# Designing a minibinder for an ArsR family regulator

The target is a bacterial ArsR family transcriptional regulator.

Target sequence: MLETIFGSKNRERVLQFILANNEGYAKEIADFYATSLDPIQKQLEKLELGGVLVSKNVGRTRLFFFNPRYAFLNELKALLEKARSYYSPEEIERLTMRRKRPRRAGKPL

Starting binder sequence: SESSESSEEMEEIKKAIKIKMEKLFDKMIFAPVDNDDQKEEMKMMIKVMLELLEIYMEIERAAKAG

The two are predicted to dock like this:
């Protein structure tokens, strides 16, 4: 498992989730990885502060996605894809099978 | 012994790669990029990270096969 290559397990979790799903909010990411909400929220906020992610409010949910104006977005995605290629097949399937169904815009009410 | 020493050397290389990757990733996220020279340096750092990742995984694969 390569969760610590990028210096933080939760940083890699956040980035890989958003790479696979194009977007995410803190609770769904924390639930996906069965981990605490607060560390996930902190990583999302750090990455937004650094300009890697941006967010928008959709109802009561803050939805994060890659900043399309981040200067190294293509390079970052290539790095994340390379790292994902070394995950176990089960991890890849679990992470990427969510893309087979269209994601609803917004949040559950 | 050489066999035991070689295995320990591979683990030390993996640790060094992880430390370097963490530092490079922090620079990627937080270092200012105010001019074209800094942008080019960042692109080179990302290329280095891709190469380090490949080396890391080659070591992992070899250890798993052994």
């Amino acid at each position: 498992m390569l969760e610590t290559i990028f210096g933080s397990k939760n940083r890699e979790r956040v980035l890989q989730f958003i790479l696979a799903n194009n977007e995410g909010y803190a609770k769904e990411i924390a639930d996906f990885y069965a981990t605490s909400l607060d560390p996930i929220q902190k990583q999302l906020e750090k990455l937004e502060l650094g300009g890697v992610l941006v967010s928008k409010n959709v109802g009561r949910t803050r939805l994060f996605f890659f900043n399309p104006r981040y200067a190294f977005l293509n390079e970052l995605k290539a790095l994340l894809e390379k790292a994902r290629s070394y995950y176990s097949p089960e991890e890849i399937e679990r992470l990427t099978m969510r893309r087979k169904r269209p994601r609803r815009a917004g949040k559950p009410l | 012994s050489e066999s035991s020493e070689s295995s320990e050397e591979m683990e030390e290389i993996k640790k060094a790669i992880k430390i370097k990757m963490e530092k490079l990733f922090d620079k990627m996220i937080f270092a200012p990029v105010d001019n074209d020279d800094q942008k080019e340096e960042m692109k080179m750092m990302i290329k280095v990270m891709l190469e380090l990742l490949e080396i890391y995984m080659e070591i992992e694969r070899a250890a798993k096969a052994g």

All structures and all shifts in binding described here are computed predictions, and none has been checked by experiment.

## 1. Positions 18, 25 and 28

What happens when the binder changes K to E at position 18, F to K at 25 and M to L at 28? All lie in its first helix. F25 rests among target F6, R11, L15, L76 and L79, while K18 grazes target T4 and I5, and M28 grazes target Y70 and L76.

Predicted affinity decreases sharply, and the starting design remains the running best. The variant has no reliable bound structure. Putting a charge into the largely hydrophobic site of F25 is a likely cause, though the other changes may contribute.

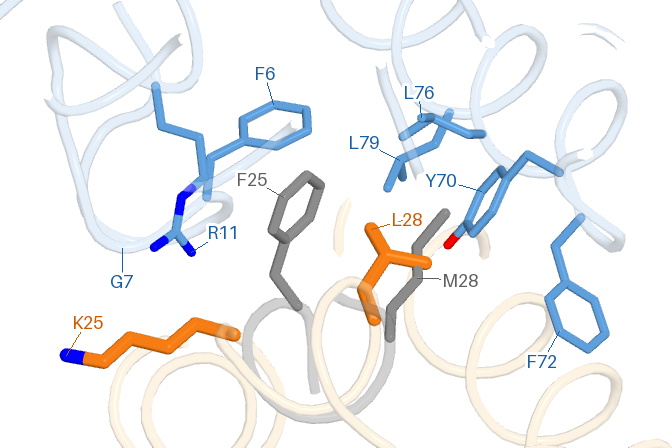
F to K at 25 and M to L at 28 near target F6, Y70, L76 and L79, with old side chains gray, new ones orange and target residues blue. Throughout, dashed lines are the polar contacts of just the one model drawn; the discussion ignores those that don't recur across predictions.

## 2. Positions 22, 42 and 53

How does the binder fare with E to D at position 22, M to Y at 42 and L to Y at 53? E22 lies against target G7. In the second helix, M42 meets target F72, and L53 meets target I5, K82 and A83.

The modelled interaction gets much weaker, so the changes are dropped. The binder cannot be placed with confidence. One of the larger rings may crowd the interface, but no single change can be blamed.

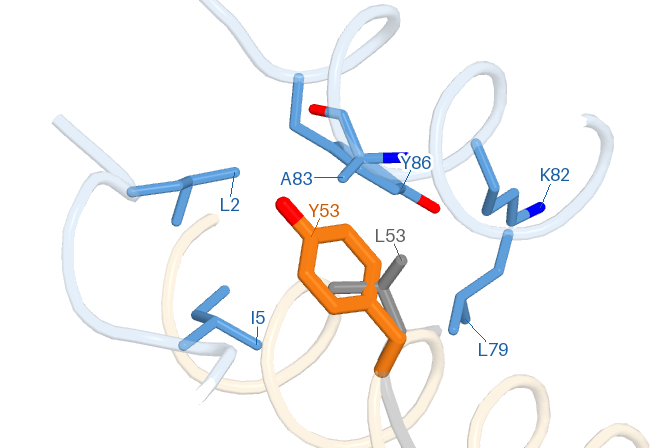
L to Y at 53, overlaid on the earlier design's pose, near target I5, K82, A83 and Y86.

## 3. Position 43

Does K to R at position 43 make a difference? This lysine in the binder's second helix leans on target F72.

Predicted affinity is about the same, and lysine stays. Arginine also reaches target F72, so the long, positively charged side chains probably do the same job.

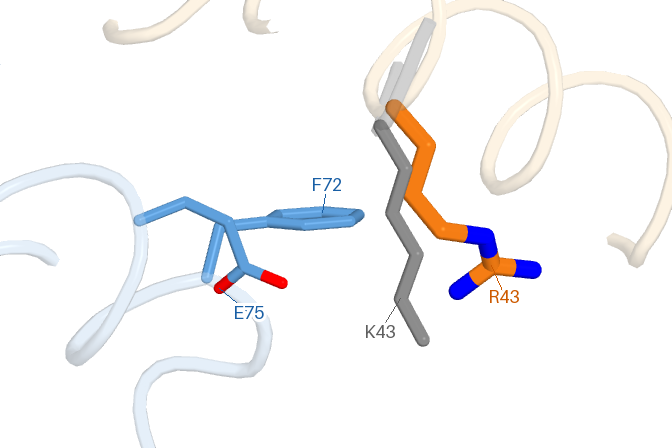
K to R at 43 beside target F72 and E75.

## 4. Positions 26, 42 and 46

What follows from D to E at position 26, M to D at 42 and I to H at 46? Binder D26 forms a salt bridge with target R11. Binder M42 and I46 both touch target F72, and I46 also meets target E75.

The modelled interaction gets weaker, and the design is set aside. No dependable pose emerges, but polar side chains plausibly make poorer neighbours for the ring of target F72.

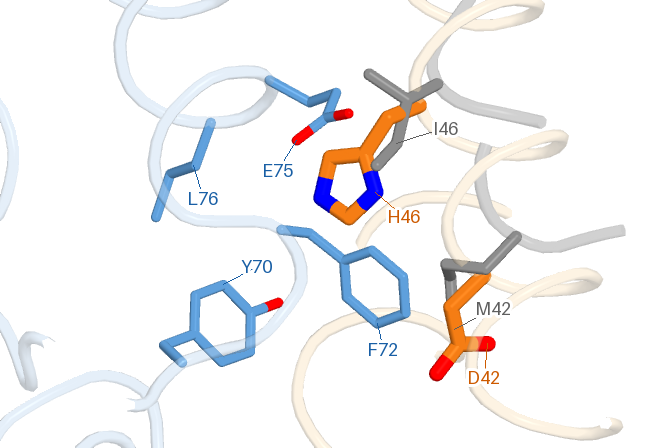
I to H at 46 and M to D at 42 near target F72 and E75.

## 5. Positions 29, 30 and 57

What is the effect of I to W at position 29, F to S at 30 and M to N at 57? The original residues contact target L47, K46 and Y86, respectively.

There is a large decrease in predicted affinity, and none of the changes is kept. The new contacts are uncertain. Tryptophan may be too bulky, while serine and asparagine offer less nonpolar surface than the residues they replace.

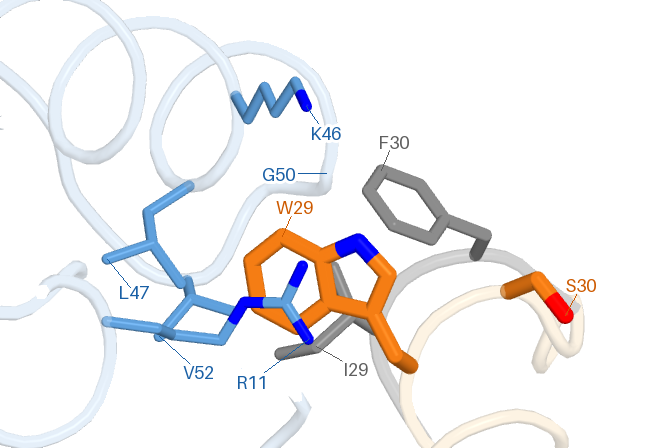
I to W at 29 and F to S at 30 near target R11, K46 and L47.

## 6. Positions 21, 28 and 57

How do M to S at position 21, M to Y at 28 and M to I at 57 play out? Binder M21 sits against target I5 and F6, M28 brushes target Y70 and L76, and M57 touches target Y86.

Predicted affinity decreases, so the methionines stay. Without a trustworthy pose the cause is open, although serine may be too small and polar to cover target I5 and F6.

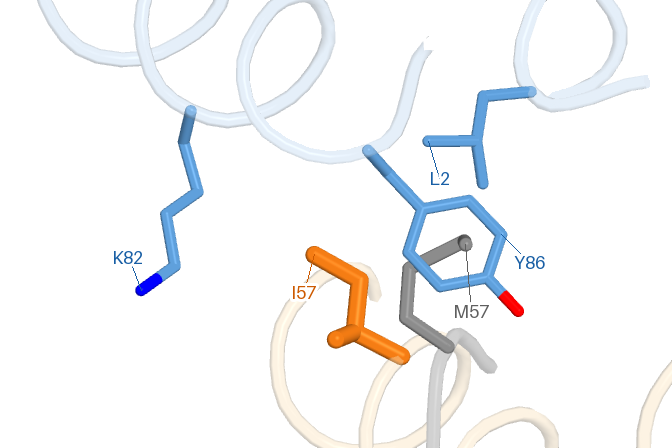
M to I at 57 near target L2, K82 and Y86.

## 7. Position 29

What does I to L at position 29 do? This isoleucine, late in the binder's first helix, contacts target L47.

The modelled interaction gets stronger, and this design becomes the running best. L29 still touches target L47 and also reaches target R11, V52 and L76. Binder F30 gains contact with target R11 and L47, and K18 hydrogen bonds to the backbone of target T4, while Y56 loses its contact with target I5. Leucine and isoleucine are the same size, so the gain probably comes from branching that better fits this hydrophobic patch.

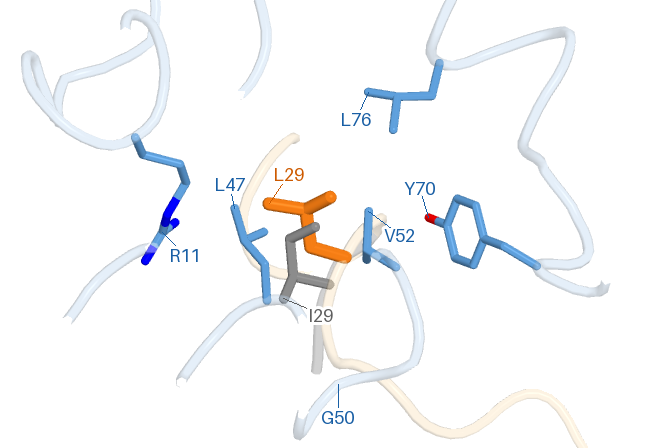
I to L at 29 among target R11, L47, V52 and L76.

## 8. Positions 26, 56 and 57

What comes of D to E at position 26, Y to R at 56 and M to V at 57? Binder D26 pairs with target R11, Y56 now only skims target E3, and M57 rests on target Y86.

Predicted affinity holds roughly steady, and the running best stands. E26 forms salt bridges with target R11 and K46, R56 grazes target L2 and E3, and V57 still meets target Y86. Binder K18 loses its hydrogen bond. Gains and losses may cancel, or the added salt bridge may be worth little.

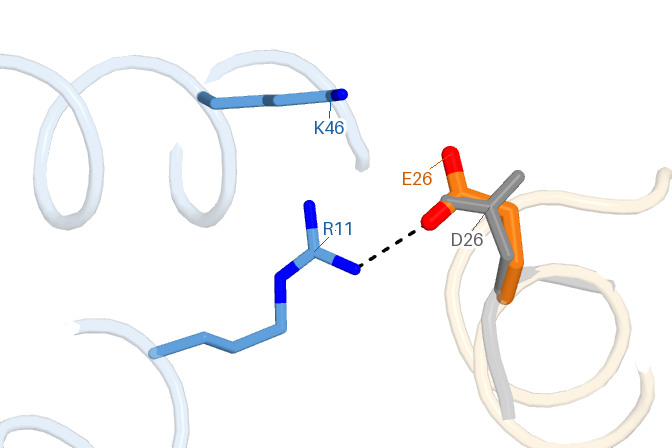
D to E at 26 beside target R11 and K46.

## 9. Positions 34, 53 and 60

How does the binder respond to D to F at position 34, L to Y at 53 and E to H at 60? L53 contacts target I5, K82, A83 and Y86. Neither D34, in the binder's loop, nor E60, in its second helix, has a consistent target partner.

Predicted affinity increases, and all three changes enter the running best. F34 reaches target F72, Y53 keeps the leucine's partners, and H60 lightly brushes target M1 and L2. Binder K18, E22 and M28 gain contacts with target E3, I5 and F72, respectively. K18 loses its hydrogen bond, E22 its contact with target G7, and F25 its contact with target R11.

Added aromatic surface may help, but the credit cannot be divided. Y53 also appears in design 2, a reminder that a group's result is no verdict on each member.

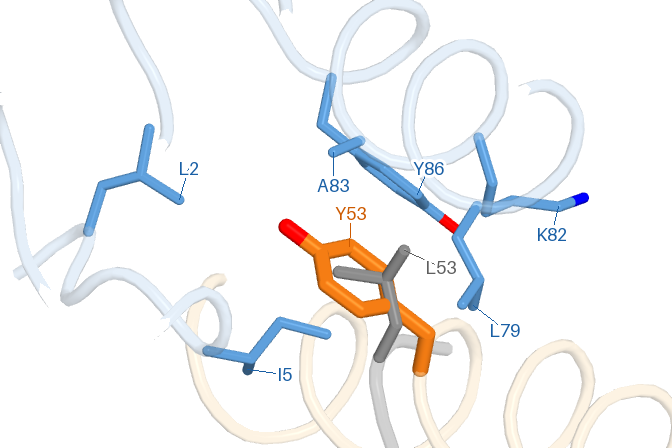
L to Y at 53 among target I5, K82, A83 and Y86.

## 10. Position 46

What happens with I to A at position 46? In the running best, this isoleucine touches target E75 and L79.

The modelled interaction gets stronger, and alanine is carried forward. A46 keeps the contact with target E75 but no longer reaches target L79. The contacts do not explain the gain, though a smaller side chain might let the helices settle together more comfortably.

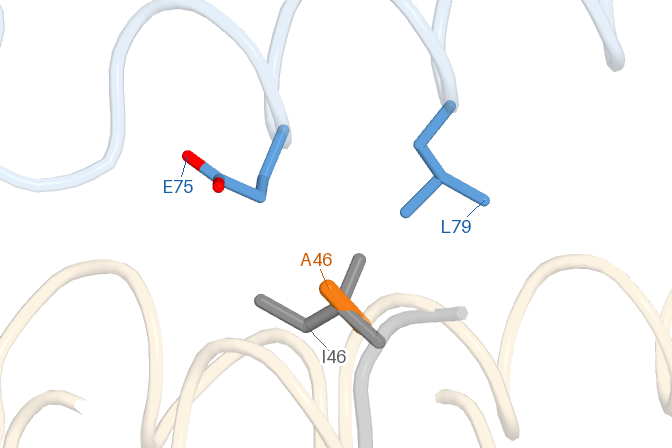
I to A at 46 beside target E75 and L79.

## 11. Positions 22, 29 and 30

Where do E to L at position 22, L to R at 29 and F to L at 30 lead? Binder E22 touches target I5, L29 sits against target V52 and L76, and F30 lies across target R11, K46 and G50.

Predicted affinity decreases steeply, and the changes are discarded. No convincing bound arrangement is found. Arginine is a plausible culprit, since it brings positive charge to a hydrophobic patch near target R11, but it is not tested alone.

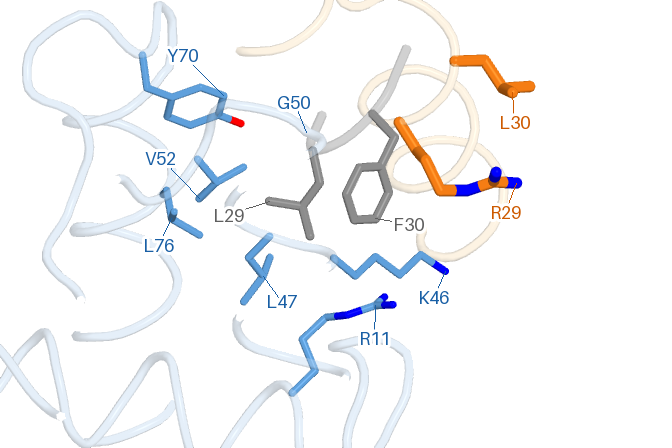
L to R at 29 and F to L at 30, overlaid on the earlier design's pose, near target R11, K46, V52 and L76.

## 12. Position 22

Does E to S at position 22 matter? The binder's glutamate lies against target I5.

The modelled interaction is essentially unchanged, and glutamate stays. Serine makes only glancing contact with target T4 and I5, which suggests that the longer side chain adds little.

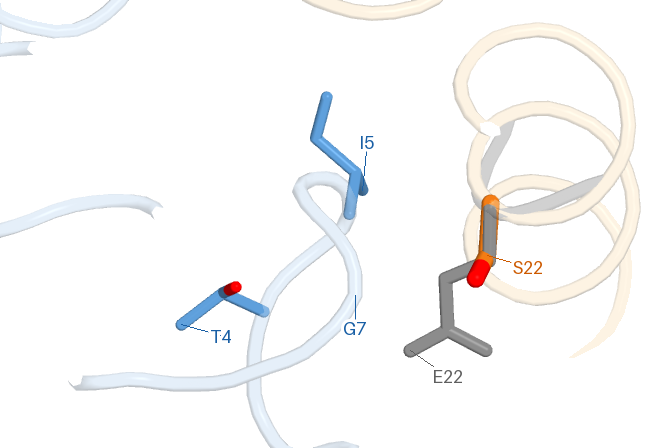
E to S at 22 near target T4, I5 and G7.

## 13. Position 52

What about L to E at position 52? This leucine in the binder's second helix has no lasting contact with the target.

Predicted affinity decreases, so leucine is retained. Glutamate has no lasting target contact either, leaving the result unexplained by the interface. Leucine may help hold the binder's own helices together.

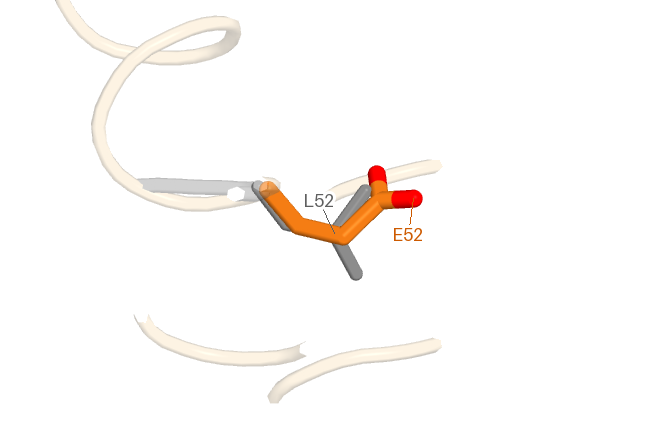
L to E at 52, with no target residue close enough to be drawn.

## 14. Position 21

How does M to L at position 21 turn out? The binder's methionine currently touches target I5.

Predicted affinity hardly moves, and the change is not adopted. Leucine makes the same contact, so either medium-sized hydrophobic side chain seems to serve.

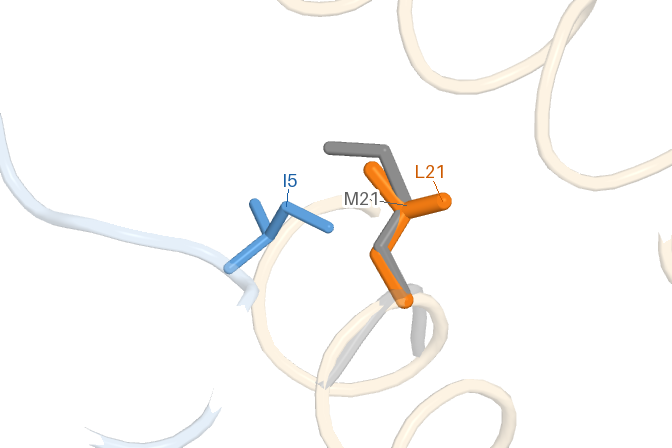
M to L at 21 beside target I5.

## 15. Position 61

What results from R to M at position 61? This arginine, near the end of the binder's second helix, just brushes target Y86.

The modelled interaction is about as strong as before, and arginine remains. Methionine has no regular target partner, suggesting that the light contact contributes little.

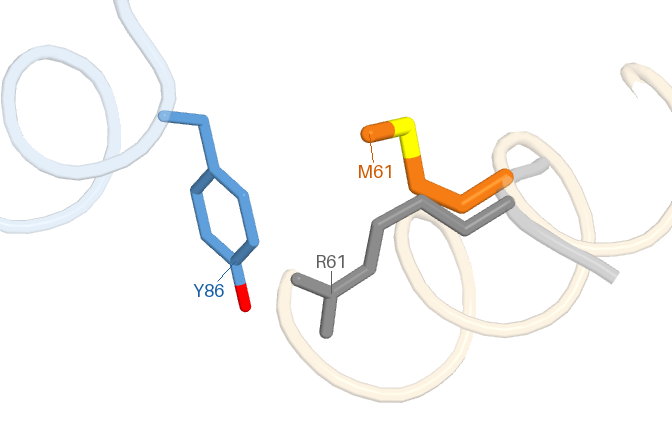
R to M at 61 near target Y86.

## 16. Position 30

What does F to Q at position 30 bring? The binder's ring lies over target R11, K46 and G50.

The modelled interaction gets weaker, so phenylalanine stays. Glutamine makes no sustained contact with the target. Binder F25 also loses target L79, and L29 trades target L76 for R11. The ring probably covers the nonpolar stems of the target's arginine and lysine while helping to seat its own neighbours.

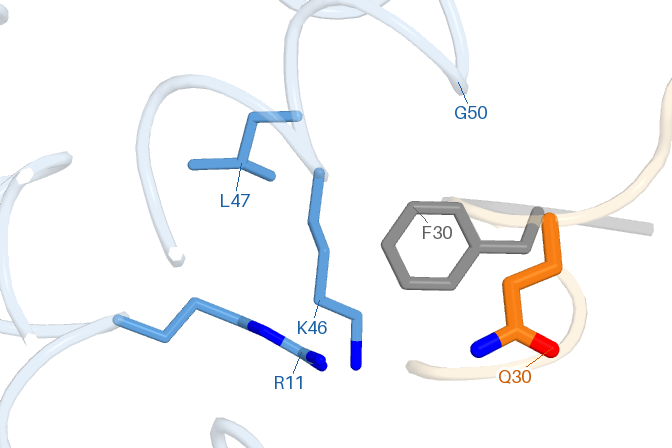
F to Q at 30 near target R11, K46, L47 and G50.

## 17. Position 56

What happens with Y to R at position 56 alone? The binder's tyrosine now forms a hydrogen bond with target E3.

Predicted affinity increases, making this the running best. R56 lies along target L2 and hydrogen bonds to the backbone of target E3. Its long stem and hydrogen-donating tip appear to suit this loop. Design 8 includes the same change without a net gain, perhaps because of its companion changes or the different surrounding sequence.

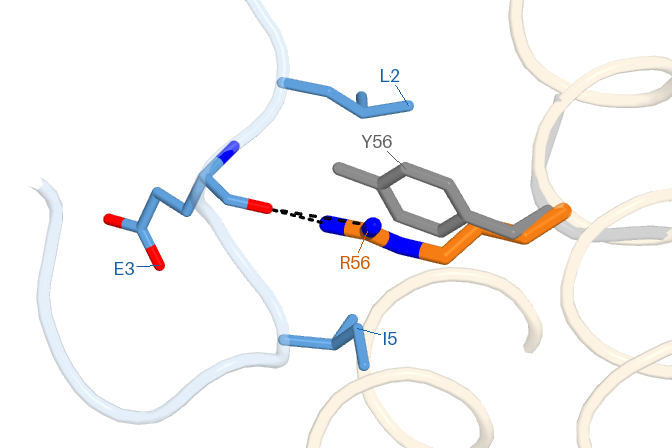
Y to R at 56 near target L2, E3 and I5.

## 18. Position 50

How does L to Q at position 50 affect the design? This leucine in the binder's second helix sits against target A78, L79 and K82.

The modelled interaction gets far weaker, and leucine is kept. The variant cannot be positioned reliably. A polar amide probably fits poorly here, giving up its hydrogen bonds to water for a mostly nonpolar surface.

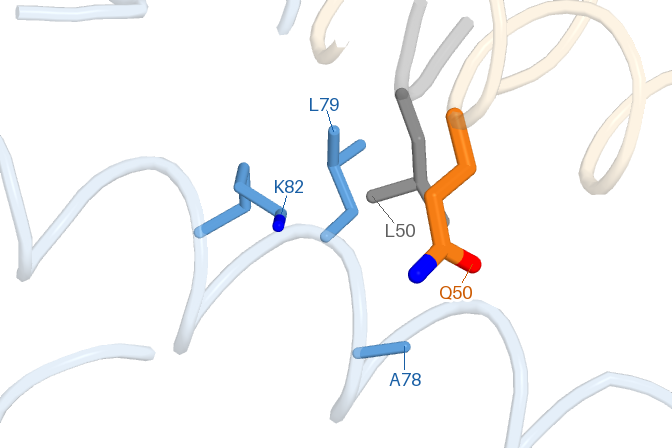
L to Q at 50 beside target A78, L79 and K82.

## 19. Position 22

What is the outcome of E to Y at position 22? The binder's glutamate still contacts target I5.

Predicted affinity decreases, and the running best is unchanged. Tyrosine meets target G7 instead, while binder F25 gains contact with target I5. Since serine is tolerated here, the ring's bulk is a likelier cause than the loss of charge.

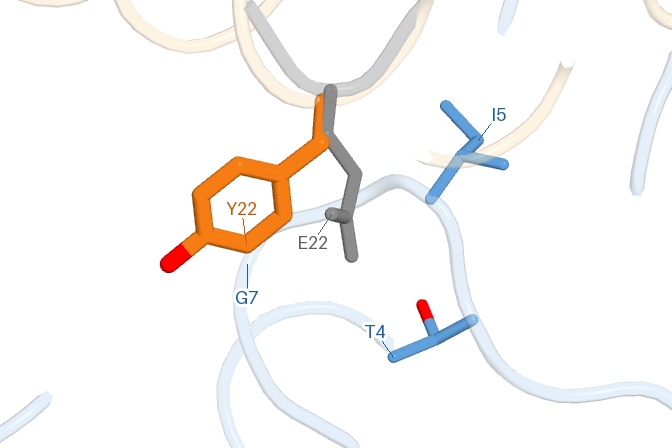
E to Y at 22 near target T4, I5 and G7.

## The final design and what the target favors

The overall best is design 17, with a predicted affinity far above that of the start and a confidently modelled interface. It carries I to L at position 29, D to F at 34, I to A at 46, L to Y at 53, Y to R at 56 and E to H at 60.

Final binder sequence: SESSESSEEMEEIKKAIKIKMEKLFDKMLFAPVFNDDQKEEMKMMAKVMLELYEIRMEIHRAAKAG

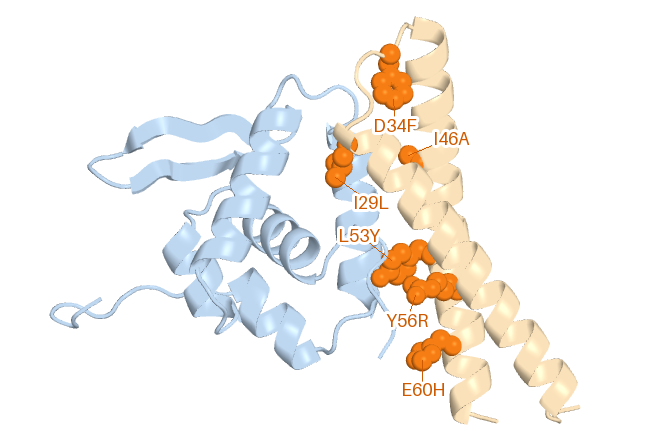
The final complex, with the target pale blue, the binder pale orange and side chains that differ from the start as orange spheres.

The predictions favor a hydrophobic face built from both binder helices. On the first, F25 covers target F6, L76 and L79, L29 fits against target V52 and L76, and F30 spans target R11, K46 and G50. On the second, L50 meets target A78, L79 and K82, and Y53 meets target I5, K82, A83 and Y86. Single changes support leucine at 29 and 50, phenylalanine at 30 and a small alanine at 46. Evidence for binder F25, F34, Y53 and H60 comes only from grouped changes, and F34 has no steady target contact in the final model.

Around this face, the predictions favor arginine at 56 beside target L2 and E3. The final model also pairs binder K18 with target E3, and binder E54 with target K82, in salt bridges. There is some freedom elsewhere: leucine at 21, serine at 22, arginine at 43 and methionine at 61 each leave predicted affinity about level.

The predictions disfavor polar replacements at binder positions 30 and 50, a bulky ring at 22, and glutamate at 52, even though that position lies off the interface. Less directly, the grouped changes argue against placing charges at 25, 29 or 42, where the target presents mainly hydrophobic side chains.